The binder covered a mostly helical face of a pectinesterase inhibitor domain-containing protein from oak (Quercus), a surface where hydrophobic patches lie among polar and charged side chains. The binder was a 65-residue miniprotein that laid two helices across this face.

Target sequence: MAFKDYTSFSYVILATAVILFAGPAHARICDNAPNKLVCESVVNHRTDPRDGEVASMHKLVAETKTGKVVARKFDKSLGIVQCINEFNGAIEDAKNALKSLSNNDLSALKNFITAARHNFDICNKGFQGYNETNPITKTTKHLDDIASVGFYLADLIKL

Starting binder sequence: DLIEILLLILQLIREAKRAEFYRALPARSNGGGGSNDDLFARYRAIDRDYERDMQALRRLVREAQ

Computed backbone of the complex, before any changes:
């Protein structure tokens, strides 16, 4: 076995360098994400930012629906009523973001994600404005983190 | 209760105006001048008006307490 000549050694060095620089692609698309842990959870080994974006918006829909279930477990209040409506709006925004992406309209995609984030902000402000303790602060934070990842991924998409 | 009804009315008005914005969105050219910027400026104005009215409602609730 003659793997010691310069030609074989150079090939091994080049192949090793390519493998090292290639790295796990899913880790690289989340390298600059606003919340790397949430980004990695949403992206789930996907390497294409467009596929990650689709996943992030589906995750946002599903988790916001769960957030409505969580909110309904608390006693009815003006803050809770308002947040359930804001979550309905955020679900519609995430679905419209998916539609915008399918039309290759990245500007509209980002605007609908921003609208979803604004709904979560209005939900939180509702409790403050009604002089209520916010029982779902962790829920709205998590939903906003998912939306922020979706906004980040939009900037990685090449048309 | 009147305050809850006002809350739901304001939310319905916002959703109706957002639906109008969404219907206009597919008709826009992606390469055009400021038309997309003008459209999303109207979208942001819908939310600004909604927040103003919601703040007024929240102030009314706070003052009644």
């Amino acid at each position: 076995m003659a793997f010691k000549d310069y030609t074989s050694f150079s090939y091994v060095i080049l192949a090793t360098a390519v493998i090292l620089f290639a790295g796990p692609a899913h880790a690289r698309i989340c390298d600059n994400a606003p919340n790397k842990l949430v980004c990695e959870s949403v992206v789930n080994h996907r390497t294409d930012p467009r596929d990650g974006e689709v996943a992030s918006m589906h995750k946002l829909v599903a988790e916001t629906k769960t957030g409505k279930v969580v909110a309904r477990k608390f006693d009815k209040s003006l803050g809770i009523v308002q947040c359930i409506n804001e979550f309905n709006g955020a679900i519609e925004d995430a679905k419209n973001a998916l539609k915008s992406l399918s039309n290759n309209d990245l500007s509209a995609l980002k605007n609908f994600i921003t609208a979803a984030r604004h709904n979560f902000d209005i939900c939180n402000k509702g409790f403050q404005g009604y002089n209520e303790t916010n029982p779902i602060t962790k829920t709205t934070k998590h939903l906003d983190d998912i939306a922020s990842v979706g906004f980040y991924l939009a900037d990685l998409i090449k048309l | 209760d009147l305050i809850e009804i006002l809350l739901l009315i304001l939310q319905l008005i916002r959703e109706a105006k957002r639906a109008e914005f969404y219907r206009a969105l597919p008709a826009r050219s992606n390469g055009g001048g400021g038309s997309n910027d003008d459209l999303f400026a109207r979208y942001r104005a819908i939310d600004r008006d909604y927040e103003r009215d919601m703040q007024a409602l929240r102030r009314l609730v706070r003052e009644a307490q």

All structures and outcomes here were computed rather than measured, so each statement about binding is a prediction from a modeled interface. Every round tested one or more mutations on the baseline, meaning the best design up to that point.

## Round 1: R58K

R58K, in the binder's second helix, was predicted to be deleterious. Arg58 had rested against the target's Lys125, Gly129 and Tyr130, whereas the lysine variant could not be placed reliably on the target. Lysine keeps the positive charge but concentrates it on a small amino group, which may have been harder to accommodate near Lys125. The baseline stayed as it was.

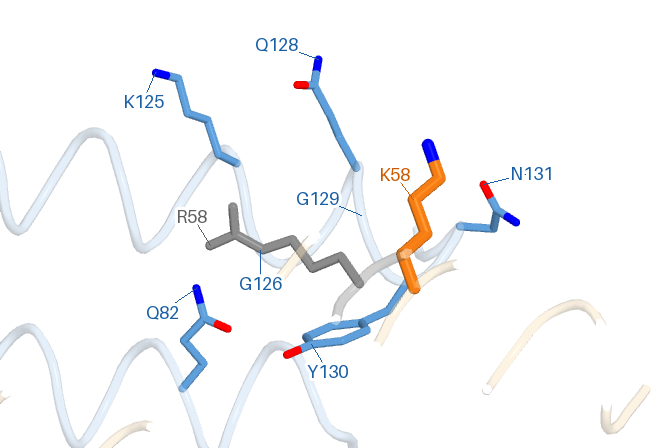
R58K near the target's Lys125, Gly129 and Tyr130, with the old side chain in gray, the new one in orange and target residues in blue. The close-ups each come from a single predicted structure, whose polar contacts are dashed; a bond that most other predictions lack is treated as absent in the text.

## Round 2: E15N

With E15N, in the first helix, predicted binding was greatly improved. Glu15 had only grazed the target's Asn85, but Asn15 formed a hydrogen bond with it. A short, neutral amide can both donate and accept hydrogen bonds, which probably suited this partner better than a carboxylate. Although the binder's Leu7 lost contact with the target's Gln82, this variant became the baseline.

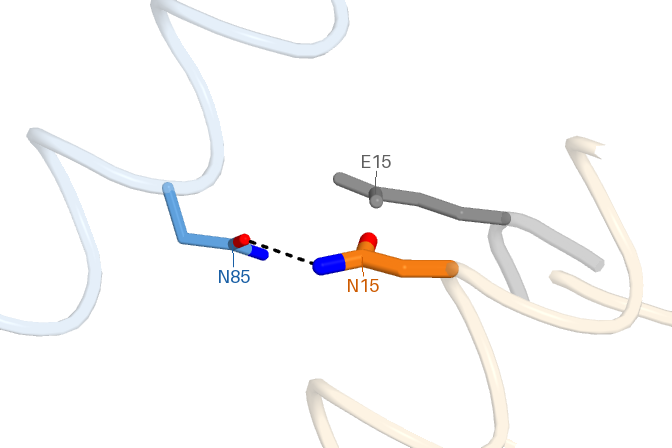
E15N beside the target's Asn85.

## Round 3: F21L, S29N and F40M

Together, F21L, S29N and F40M were expected to give a much weaker binder. The binder's Phe21 and Phe40 had both leaned on the target's Phe112. Leu21 made no consistent contact, and Met40 kept Asn111 while losing Ala108 and Phe112. Asn29 only brushed the target's Asp105, and the binder's hydrogen bonds from Asn36 to Asp105 and Gln65 to Asn131 disappeared. Dismantling the aromatic cluster was a plausible cause, though no mutation was tested separately. All three were discarded.

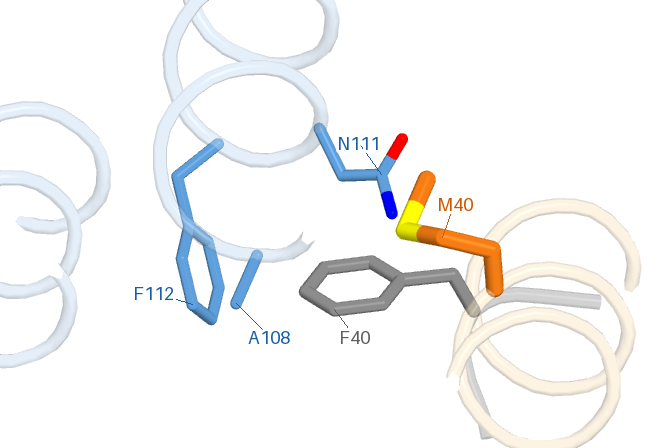
F40M with the target's Ala108, Asn111 and Phe112.

## Round 4: R14P

R14P was predicted to be strongly deleterious. Arg14 had formed a salt bridge with the target's Glu86 and a hydrogen bond with Asn119; with proline, no dependable binding arrangement emerged. Proline can make neither interaction and also lacks the backbone NH that a helix needs, so both the interface and the first helix may have suffered. Arg14 was retained.

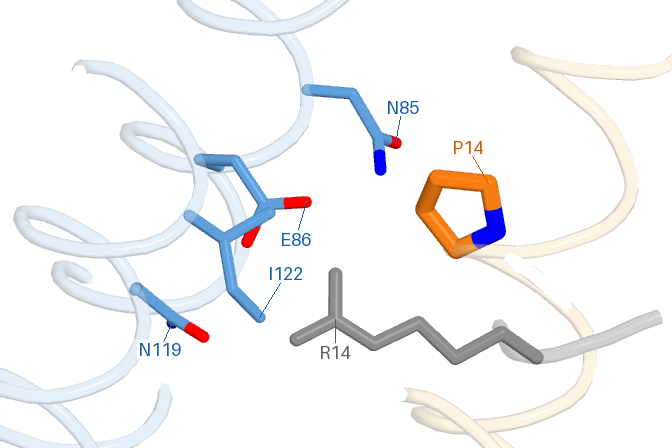
R14P, laid onto the earlier design's pose, near the target's Glu86 and Asn119.

## Round 5: D47L

Predicted binding was sharply reduced by D47L. Asp47, in the second helix, had sat against the target's His118 and hydrogen-bonded to it, and the leucine variant had no well-defined position on the target. Leucine is branched like aspartate but nonpolar, so it presumably left the histidine without a needed partner. The baseline kept Asp47.

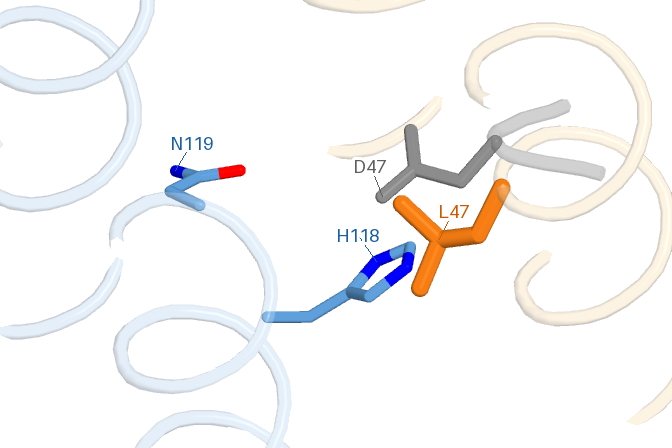
D47L, laid onto the earlier design's pose, beside the target's His118 and Asn119.

## Round 6: E51V

The E51V variant was expected to be a far weaker binder and was set aside. Glu51 had hydrogen-bonded to the target's His118 and lain against both that residue and Ile122. Valine kept only Ile122, and the more distant bond between the binder's Gln65 and the target's Asn131 was lost too. Hydrophobic contact apparently could not replace a long polar side chain reaching the histidine.

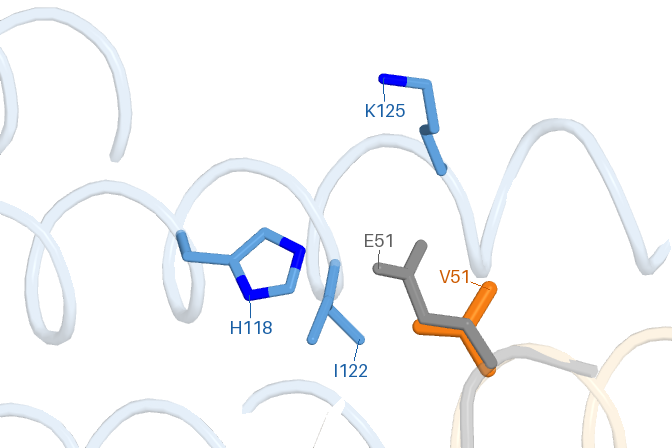
E51V with the target's His118, Ile122 and Lys125.

## Round 7: R14H, Y22F and N36S

The combination of R14H, Y22F and N36S was predicted to be highly deleterious. His14 held neither of the arginine's links to the target's Glu86 and Asn119. Phe22 preserved the ring contacts with Glu92, Asn96 and Phe112 but lost the hydrogen bond to Asp93, and Ser36 gave up the bond to Asp105. Among other shifts, the binder's Leu25 left Phe112.

Histidine is shorter than arginine and usually uncharged, making it a reasonable suspect, but this round could not apportion the loss. The baseline was unchanged.

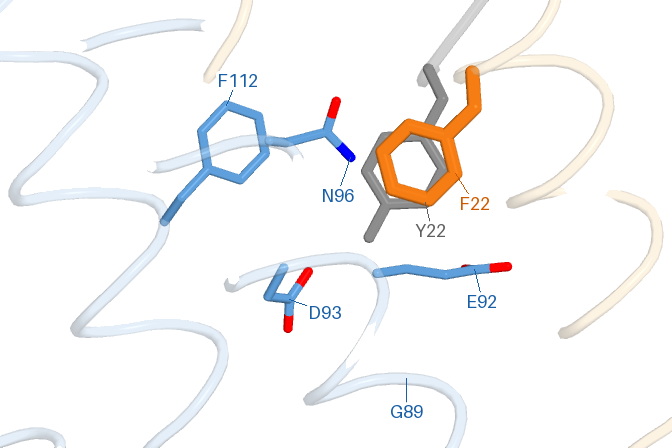
Y22F among the target's Glu92, Asp93, Asn96 and Phe112.

## Round 8: L7S, R18Y and Q65R

When L7S, R18Y and Q65R were combined, predicted binding was greatly reduced. Leu7 had covered the target's Leu78 and Val81. Arg18 had made a salt bridge with Asp93 and a hydrogen bond with Asn119, while Gln65 had bonded to Asn131 and the backbone of Tyr130. The variant found no reliable placement, and any of the three changes might have been responsible. None was kept.

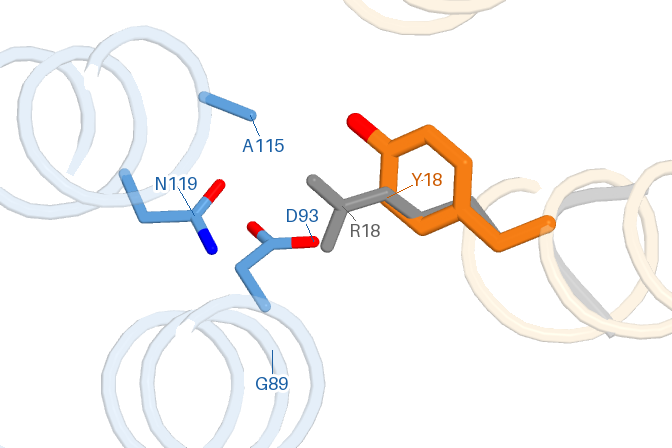
R18Y, laid onto the earlier design's pose, near the target's Asp93 and Asn119.

## Round 9: L7S

On its own, L7S was predicted to be severely deleterious. The modeled complex again became uncertain, probably because a small, polar serine could not cover the target's Leu78 and Val81 as leucine had. This mutation was enough to account for the previous result, leaving the effects of R18Y and Q65R unknown. Leu7 stayed.

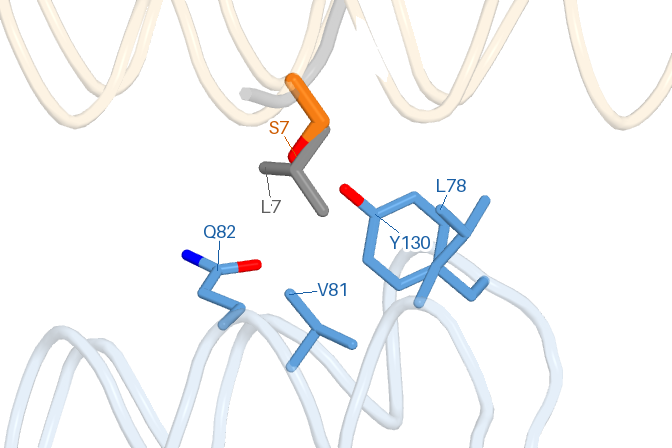
L7S near the target's Leu78, Val81, Gln82 and Tyr130.

## Round 10: R58Q

R58Q was predicted to be beneficial. Gln58 lay against the target's Gly129 and Tyr130 just as arginine had, while the binder's Met54 gained contact with Gln82 and its Arg62 with Gly129. Read alongside R58K, this suggested that the position needed no positive charge, and that a neutral side chain let this end of the helix settle more closely. The mutation joined E15N in the baseline.

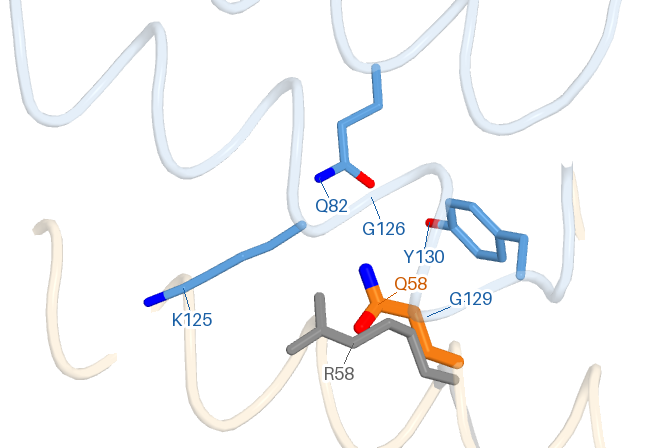
R58Q with the target's Lys125, Gly129 and Tyr130.

## Round 11: N15H, D47E and Q65Y

A weaker binder was expected from N15H, D47E and Q65Y together. His15 maintained the hydrogen bond to the target's Asn85 and also rested against it. Glu47, however, lost the bond to His118 and only skimmed the surface, and Tyr65 lost those to Tyr130 and Asn131. The extra methylene of glutamate may have misplaced its carboxylate, but that effect could not be separated from the others. The set was not adopted.

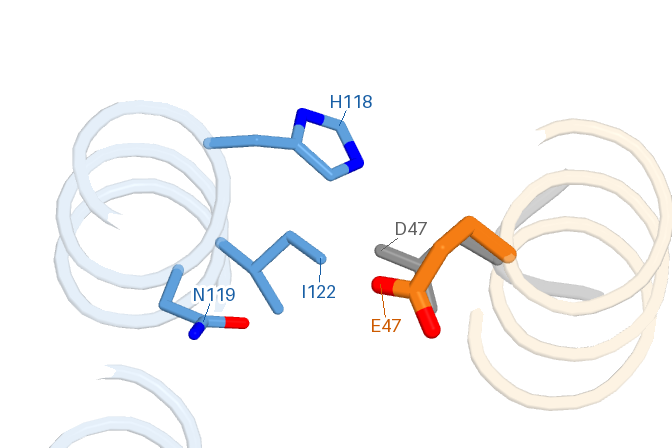
D47E near the target's His118, Asn119 and Ile122.

## Round 12: E4L, L12D and Y43F

Predicted binding was improved by E4L, L12D and Y43F. Position 4 exchanged a salt bridge with the target's Lys76 for hydrophobic contact with Leu78 and Val81. Phe43 lost the tyrosine's hydrogen bond to Asp93, kept Ala115 and gained Phe112. Position 12 had no lasting target contact before or after. Fuller coverage of both hydrophobic patches was a plausible explanation, though no single mutation could be credited. All three entered the baseline.

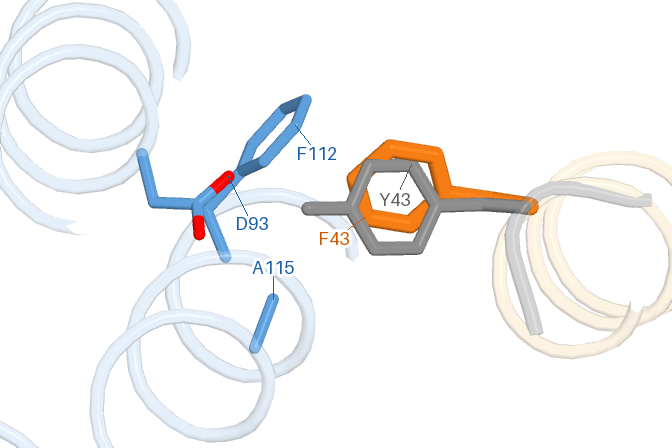
Y43F with the target's Asp93, Phe112 and Ala115.

## Round 13: Q11H

Q11H was predicted to be neutral. Gln11 had touched the target's Asn85, and the histidine ring extended this to Val81 and Gln82, while the binder's Tyr50 picked up Ile122. The contacts did not explain why a broader footprint brought no gain. The baseline kept Gln11.

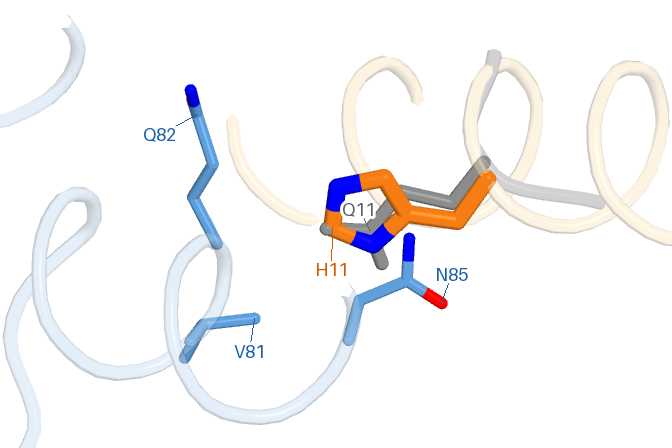
Q11H beside the target's Val81, Gln82 and Asn85.

## Round 14: I3F

I3F left predicted binding essentially unchanged. Both side chains rested on the target's Leu78, and the larger ring found no additional partner. Either hydrophobic residue seemed adequate at this edge of the interface, and Ile3 remained.

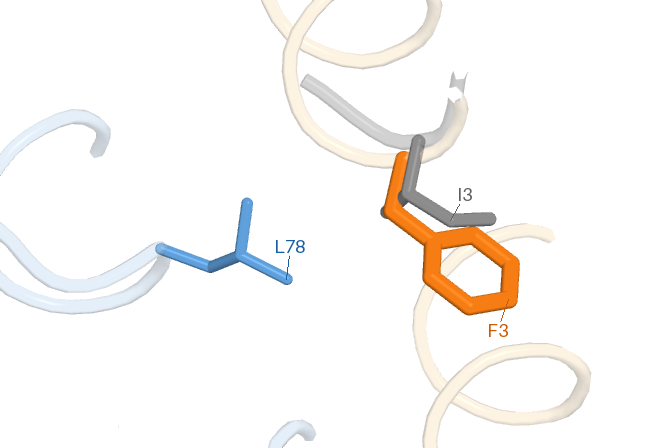
I3F next to the target's Leu78.

## Round 15: N36S

Tested alone, N36S was expected to make a binder neither stronger nor weaker. Asn36 had hydrogen-bonded to the target's Asp105, and serine bonded to Ser107 instead. One small polar interaction apparently substituted for another, and the mutation was not carried forward.

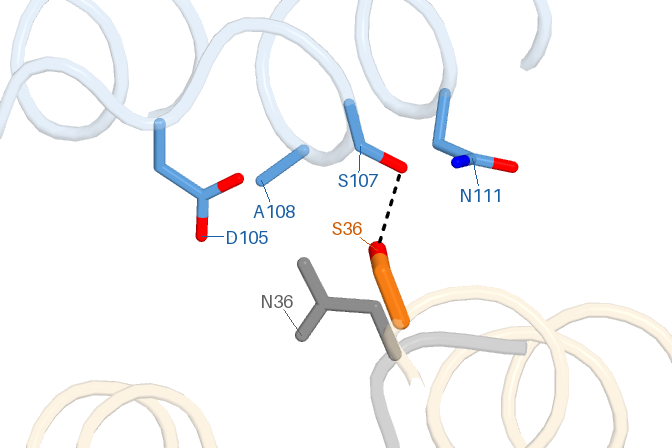
N36S near the target's Asp105 and Ser107.

## Round 16: S29K

For S29K, the predicted effect was neutral. Ser29 had scarcely reached the target's Asp105, whereas lysine formed a salt bridge with it. Such peripheral ion pairs often contribute little, because water competes for both charges and a flexible side chain must be held still. The baseline kept Ser29.

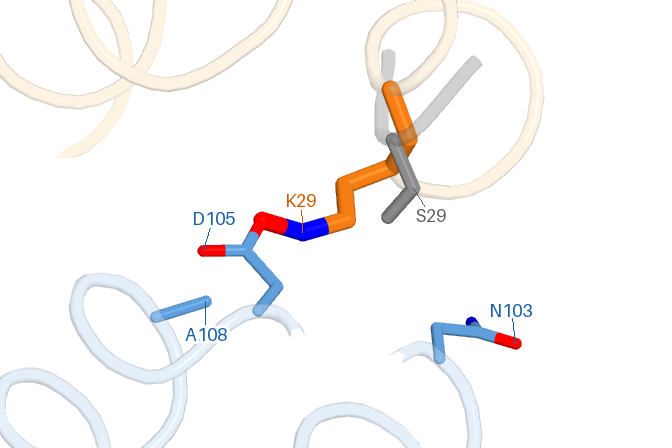
S29K with the target's Asn103, Asp105 and Ala108.

## Round 17: Y22F

With Y22F alone, predicted binding was about the same, and Tyr22 was retained. The ring still met the target's Glu92, Asn96 and Phe112, but the hydrogen bond to Asp93 vanished. Elsewhere, the binder's Arg18 gained a salt bridge with Glu92 and its Tyr50 a contact with Ile122. The hydroxyl thus appeared dispensable. Since N36S was also neutral, R14H became the likeliest cause of the loss in round 7, although the baseline had changed in between.

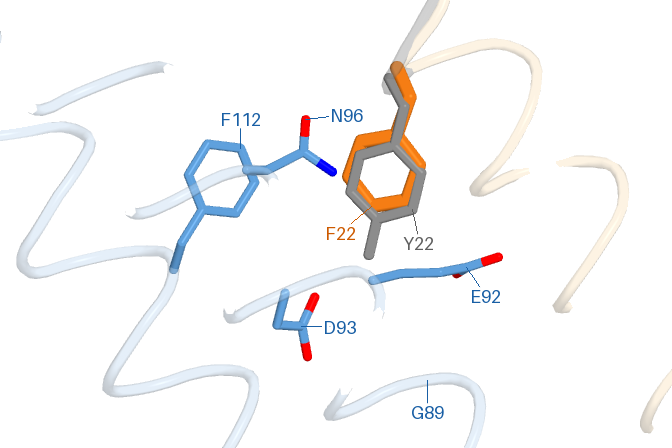
Y22F beside the target's Glu92, Asp93, Asn96 and Phe112.

## The design and its target

The best design came from round 12 and carried E4L, L12D, E15N, Y43F and R58Q. It was expected to be a much stronger binder than the starting design, and its interface was modeled with confidence.

Final binder sequence: DLILILLLILQDIRNAKRAEFYRALPARSNGGGGSNDDLFARFRAIDRDYERDMQALQRLVREAQ

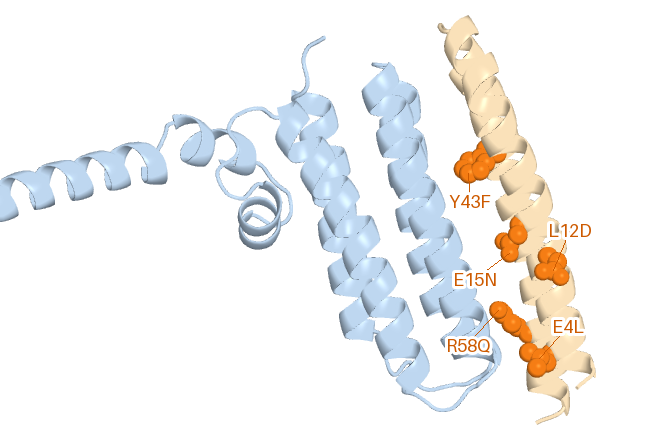
The whole final complex, with the target in pale blue, the binder in pale orange and side chains that differ from the start as orange spheres.

The predictions favored hydrophobic cover on two patches of the target. Leu78 and Val81 were met by the binder's Leu7, supported by Ile3 and Leu4. Phe112 was surrounded by the binder's Leu25 and aromatic rings at positions 21, 22, 40 and 43.

Between these patches, the predictions favored well-matched polar partners: the binder's Arg14 for the target's Glu86 and Asn119, Asn15 for Asn85, and both Asp47 and Glu51 for His118. Arg18 paired with the target's Asp93, though it was never tested alone. Near the target's Gly129 and Tyr130, neutral glutamine was preferred at binder position 58. Positions 3, 11, 29 and 36 tolerated the alternatives tried.

The changes to avoid, according to the predictions, were a small polar residue at binder position 7, proline and probably histidine at 14, nonpolar residues at 47 or 51, lysine at 58 and, less certainly, loss of the rings at 21 and 40.